# Mutating a minibinder against an APP1 phosphatidate phosphatase domain

The target was a phosphatidate phosphatase APP1 catalytic domain-containing protein from Mucorales.

Target sequence: MILQNTFFRKAKEIPGMSSVYQAWSAEGVKFHYVSNSPWQVYPALQEFLKDNSFPEGSIHLRMVSTQSLILGKPGKHKWDSITTILEDFPKRKFILIGDSGEIDPEIFARIYQRYPDQVVKIFIHDVTSKRAKHADRQAASRTDSFYDGIKKMIAGELTSSSSSSSNGGPKRVNTSSEKAMDAMLTPEVPDNQQQVMDPTVPLKTKLEQFEQRMQRVSAGMRYGVFTVFSTATQLLHDPEVAEELYMAKGNLE

Starting binder: MYVLVETYAGEYYVREIPDTDEALEKLKKDLSGYMKDLKIITKEEYEAQYAKYDSSPIAINAL

A model of the two together, with the target as the first chain:
Amino acid sequence: MILQNTFFRKAKEIPGMSSVYQAWSAEGVKFHYVSNSPWQVYPALQEFLKDNSFPEGSIHLRMVSTQSLILGKPGKHKWDSITTILEDFPKRKFILIGDSGEIDPEIFARIYQRYPDQVVKIFIHDVTSKRAKHADRQAASRTDSFYDGIKKMIAGELTSSSSSSSNGGPKRVNTSSEKAMDAMLTPEVPDNQQQVMDPTVPLKTKLEQFEQRMQRVSAGMRYGVFTVFSTATQLLHDPEVAEELYMAKGNLE
Amino acid sequence: MYVLVETYAGEYYVREIPDTDEALEKLKKDLSGYMKDLKIITKEEYEAQYAKYDSSPIAINAL
């Protein structure tokens, strides 16, 4: 139930994608859908694709018996599935579509480095920039609220950090379990050099971090391969895809 | 042994696997979300299919 909702929300975030995929299907493009969801969601996923007019295609879900479940490493199932498809069709050309909220850009960059002649296009759906801009505005607003709070302390005060943060009493959780605190992951937080708390060094905004991530991922790729998109029509009008569809028709002697 | 796989995308490809029941069952299990049908074929059929060129692009949507 919960997994189905996450998957369906991603599919609904880009209006018009099924129309683009149908147009590609009419030009002969074949489809594979790769997801980390367990295979038990296969019937619901198949019904969703049909009901929303996505082309039929192969569906690659995580199987219980695969070794990737034992290791638990992120991206292994997608890497294994996609590279298997590429190796099963060594003379075909591939368009990879993923999103910025996953490690898809990094996976696709590694796939491109290994199969540069087969991967002709990478599209990354930008699910990050709106949240990054919102967070950057909130950070700026909190700076203003901090100064307003100082003024109020001088005149009288509110304390917004109610004592509810008193984690001491309860046994567990101190917070943490509810979010996977096992997260004992709060480790030794890597005090990355770029996030040092030195007030004289400007911090990168979340938007700048995203833009730099996309630059790093695409740095070794041929011009035109890597596109970050927000709308489905950007896929439909992409010149690299258009060229591959033209060449695939076999009209070139 | 040689096998011909039909995918749910309506595509065909060929693979050579060890000639054992274990290899065949492992292949069926590994492909269960992707394979619509599988046939054992001859080496001549394998070579004929492998020599075919299908230039249709493939789109992979990672979800």

All structures and binding outcomes here were computed from modelled interfaces, and none was measured.

Variant 1 paired p.Lys29His with p.Ser55Val. Lys29, in the binder's first helix, had no consistent partner, while Ser55, in a loop, rested against target Ala248 and hydrogen-bonded to its backbone. Computed binding went down, and the starting design remained the parent. No reliable bound structure emerged. Valine lacks serine's hydrogen-bonding hydroxyl, but either mutation could have been responsible.

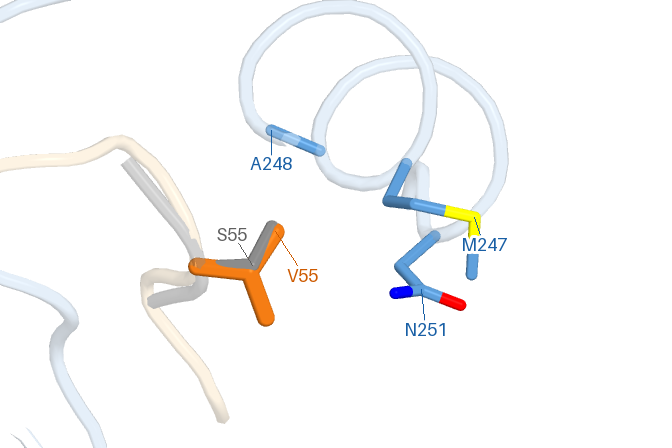
The p.Ser55Val mutation, with the old side chain in gray, the new one in orange, and target Met247, Ala248 and Asn251 in blue. Only one of the repeated predictions is pictured each time, with dashes for its possible hydrogen bonds; the description keeps to bonds found in a majority of the models.

Variant 2 introduced p.Asn61His into the binder's fourth strand. Asn61 touched target Tyr21 and Tyr33, hydrogen-bonded to Tyr21, and paired its backbone with target His32 and Val34. Predicted binding was essentially unchanged, so the parent stayed. Histidine kept all these contacts, probably because it too offers a flat, polar group.

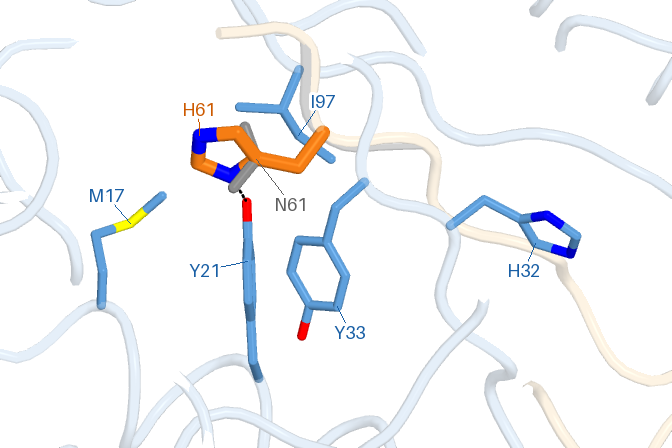
The p.Asn61His mutation beside target Tyr21, His32 and Tyr33.

Variant 3 combined p.Asn61Tyr, at that same site facing target Tyr21, with p.Ala62His. Ala62 sat against target Lys78 and Phe108, its backbone paired with Ile97. The modelled interaction got much weaker, and the binder could not be placed with confidence. Two enlarged neighbors may have crowded the strand out of position, though their effects could not be separated.

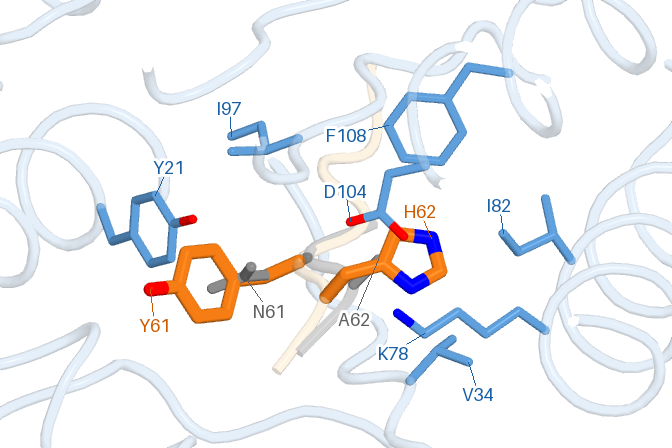
The p.Asn61Tyr and p.Ala62His mutations among target Tyr21, Lys78, Ile97 and Phe108.

Variant 4 changed two loop residues through p.Ser32Val and p.Ser55Pro. Ser32 only grazed target Met63, and Ser55 had its hydrogen bond to target Ala248. Computed binding went up sharply, and this variant became the parent. Val32 brushed target Ile59, while Pro55 lay along a target helix at Ala248, Asn251 and Leu252. Elsewhere, binder Tyr34 reached target Phe89, and binder Tyr13 lost a hydrogen bond to target Asp88. Proline plausibly added nonpolar contact and stiffened the loop leading into the fourth strand, but neither mutation was tested alone.

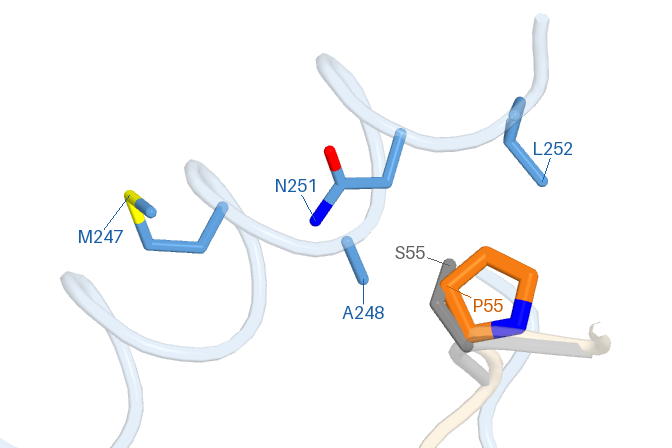
The p.Ser55Pro mutation next to target Met247, Ala248, Asn251 and Leu252.

Variant 5 carried p.Val32Ile, enlarging a side chain that made only glancing contact with target Ile59. The modelled interaction held about steady, and valine was retained. Isoleucine skimmed target Ile59 and Met63, apparently too lightly for an extra carbon to matter.

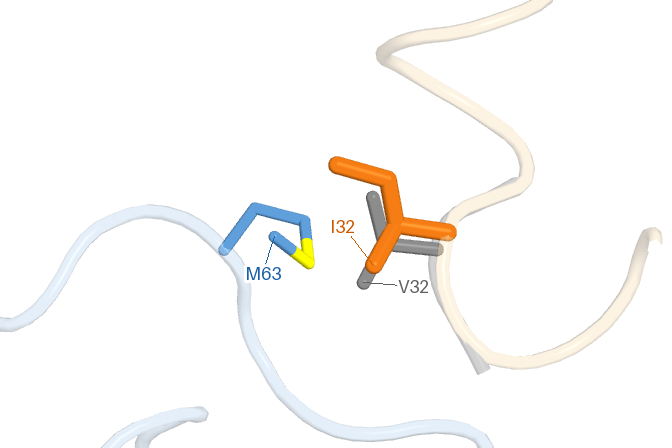
The p.Val32Ile mutation near target Met63.

Variant 6 placed p.Ile58Asn in the fourth strand. Ile58 nestled among target His32, Phe89, Arg92 and Phe94, with backbone hydrogen bonds to Lys93 and Ile95. The mutation was predicted to weaken binding severely, and it yielded no dependable bound arrangement. Asparagine is similar in size, so the likely problem was a polar amide in a largely aromatic pocket.

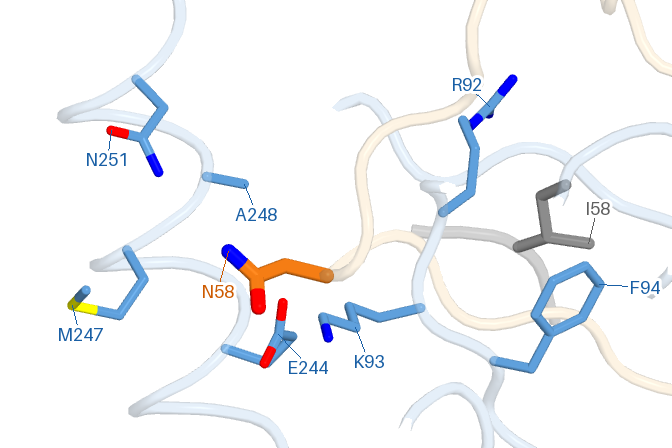
The p.Ile58Asn variant laid onto the parent's pose, near target Arg92, Lys93 and Phe94.

Variant 7 shortened an acidic side chain in the second strand with p.Glu11Asp. Glu11 contacted target Lys30, Phe89 and Arg92, forming a salt bridge to Arg92 and a hydrogen bond to His32. The modelled interaction got stronger, making this the new parent. Asp11 kept the salt bridge but gave up the hydrogen bond. Binder Ala9 now touched target His32 and made a backbone hydrogen bond with target Ser58, and binder Asp54 gained one with target Arg92. The shorter acid may have let nearby residues settle closer while preserving the charge pair.

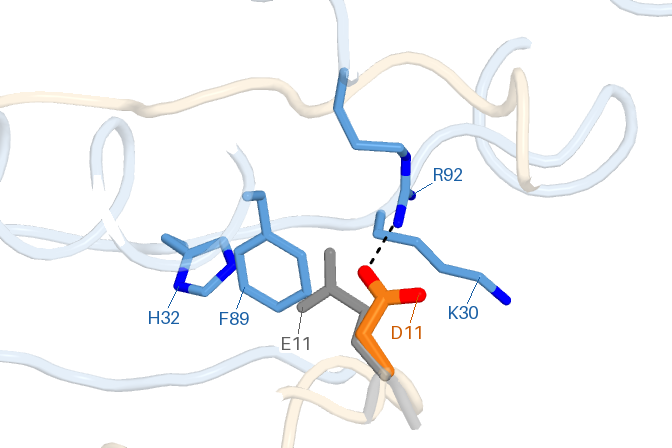
The p.Glu11Asp mutation with target Lys30, His32, Phe89 and Arg92.

Variant 8 removed the binder's C-terminal side chain through p.Leu63Gly. Leu63 leaned on target Phe7 and Ser35 and made backbone hydrogen bonds with Val34 and Lys78. Computed binding hardly moved, and leucine was kept. Gly63 paired with the backbone of target Ile97 instead, and binder Ala62 took over the bond to target Lys78. The chain end seemed able to compensate by rearranging.

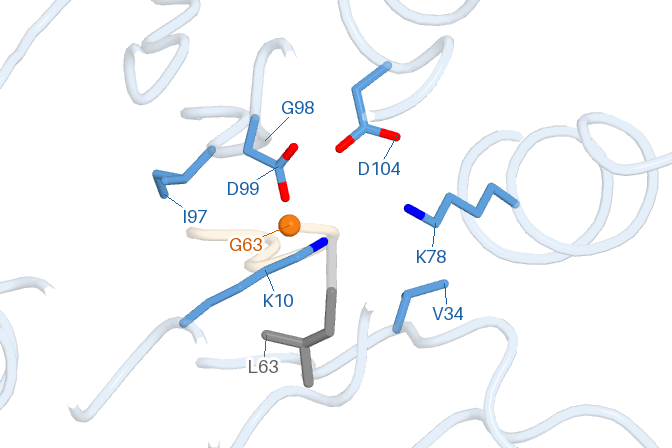
The p.Leu63Gly mutation near target Val34, Lys78 and Ile97.

Variant 9 brought p.Tyr34Asn into a binder loop. Tyr34 lay against target His32, His60 and Phe89, with a hydrogen bond to Asp88 and a backbone hydrogen bond to Ser58. Computed binding fell. Asn34 stayed by target Ser58 and His60 and added backbone pairing with Ile59, but no longer reached His32, Asp88 or Phe89. Tyrosine's long ring and hydroxyl probably spanned a gap between the target's strands and helix that asparagine could not.

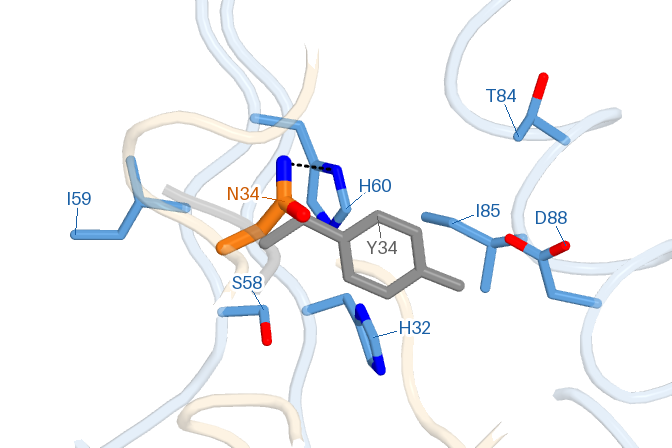
The p.Tyr34Asn mutation among target His32, Ser58, His60 and Asp88.

Variant 10 made the same exchange in the second strand, p.Tyr13Asn, where the ring rested on target Asp88 and Phe89. Predicted binding stayed about level, leaving the parent in place. Asn13 still touched both residues, which suggested that a ring was not essential there.

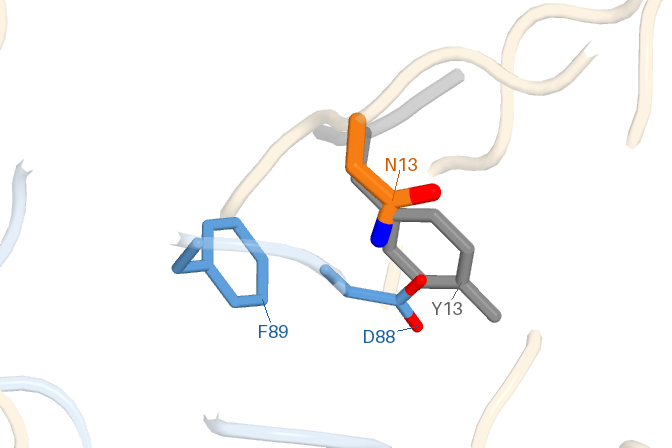
The p.Tyr13Asn mutation beside target Asp88 and Phe89.

Variant 11 joined p.Arg15His to p.Leu63Gln. Arg15, in the second strand, formed a salt bridge with target Asp88, and the Leu63 side chain met target Phe7 and Ser35. Together the mutations were predicted to weaken binding greatly. The binder shifted, leaving His15 without a steady partner and Gln63 just brushing target Ala248. Since position 63 had tolerated glycine, the lost salt bridge was the likelier cause, although this pair could not establish that.

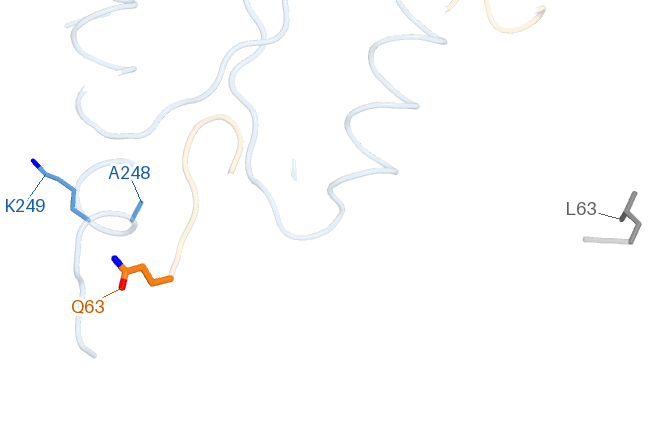
The p.Leu63Gln mutation near target Ala248 and Lys249, with the parent laid onto the variant's pose.

Variant 12 used p.Tyr13Phe to remove only the hydroxyl from the ring facing target Asp88 and Phe89. Computed binding went up, and the mutation joined the parent. Phe13 kept the same partners, so its own contacts did not explain the gain. Nearby, binder Thr7 picked up target His32, and binder Tyr34 traded contact with target Phe89 for Ile85 and Asp88, while backbone hydrogen bonds to target Ser58 disappeared. This local resettling may have improved the fit.

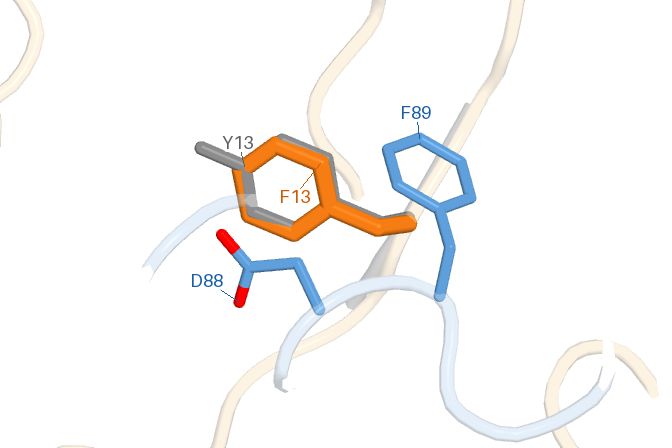
The p.Tyr13Phe mutation beside target Asp88 and Phe89.

Variant 13 returned to the fourth strand with p.Ile60Lys. Ile60 was tucked among target Ile82, Ile85, Phe94 and Leu96, and its backbone paired with Ile95 and Ile97. The modelled interaction became far weaker. The binder moved, and Lys60 was left with a faint contact to target Leu252. Burying a charge in that hydrophobic pocket was presumably too costly.

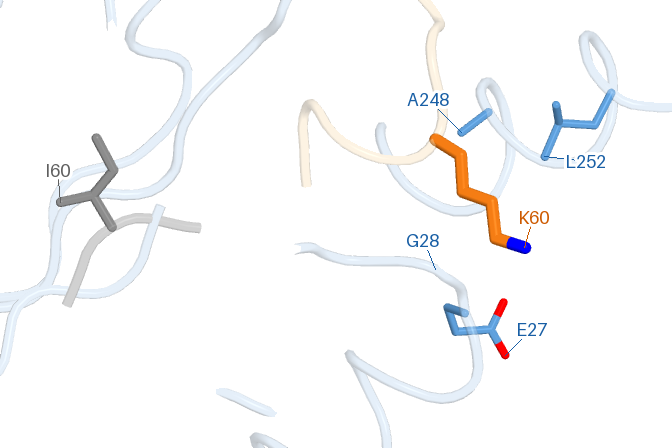
The p.Ile60Lys mutation near target Glu27, Gly28, Ala248 and Leu252, with the parent laid onto the variant's pose.

Variant 14 coupled p.Asp11Tyr with p.Ala62Val. Asp11 held the salt bridge to target Arg92, and Ala62 faced target Lys78 and Phe108. Computed binding dropped steeply. Tyr11 still touched target Lys30 and Phe89 and hydrogen-bonded to His32, but the salt bridge was gone. Val62 kept alanine's contacts and also met target Asp104. The missing charge, crowding by the branched valine, or both could have been responsible.

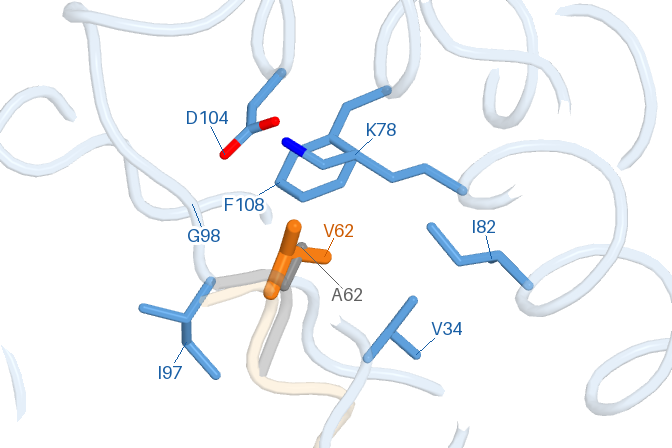
The p.Ala62Val mutation among target Lys78, Ile97, Asp104 and Phe108.

Variant 15 tested p.Leu63Met, replacing the leucine that lay against target Phe7 and Ser35. The modelled interaction was about as strong as before, and the parent was kept. Met63 moved over to target Ile14, Ile97, Gly98 and His125, while binder Asn61 picked up target Phe7. As with glycine, the chain end appeared to exchange one set of contacts for a comparable one.

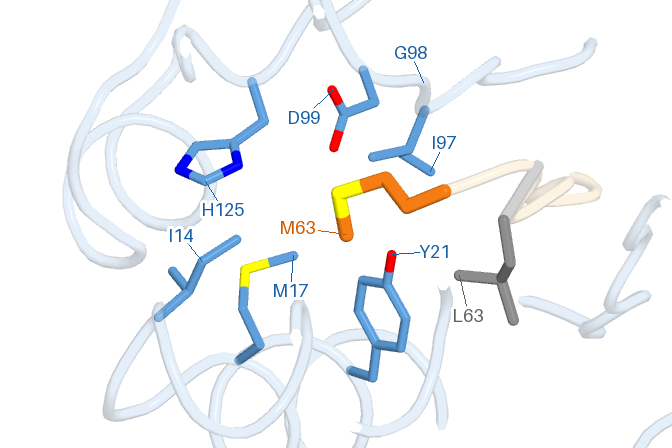
The p.Leu63Met mutation with target Ile14, Ile97, Gly98 and His125.

The best design overall was variant 12, which carried p.Glu11Asp, p.Tyr13Phe, p.Ser32Val and p.Ser55Pro. Its predicted binding was far stronger than that of the starting binder.

Final binder: MYVLVETYAGDYFVREIPDTDEALEKLKKDLVGYMKDLKIITKEEYEAQYAKYDPSPIAINAL

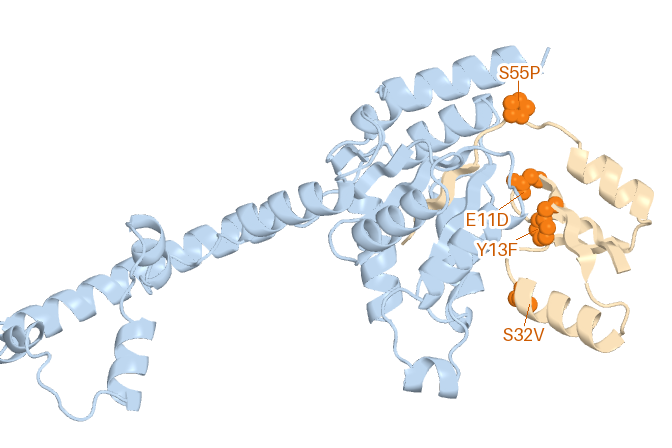
The whole final complex, with the target in pale blue, the binder in pale orange, and side chains that differ from the start as orange spheres.

For this target, the predictions favored a binder strand, residues 58 to 62, that paired its backbone with target strands on both sides. Hydrophobic Ile58 and Ile60 appeared to anchor it. Binder position 61 accepted either asparagine or histidine, and alanine was the safest choice at 62, although larger residues there were only tried alongside other mutations.

Around that strand, the models favored a short acid at binder position 11 facing target Arg92, phenylalanine at 13, and Arg15 and Tyr34 reaching toward target Asp88. Binder Pro55 and Val32 were favored as a pair, with isoleucine doing about as well at 32, and position 63 accepted leucine, glycine or methionine. The predictions argued most clearly against polar or charged replacements for the two isoleucine anchors and a short side chain at 34. With less certainty, they also argued against adding bulk at 62 or giving up the salt bridges at 11 and 15.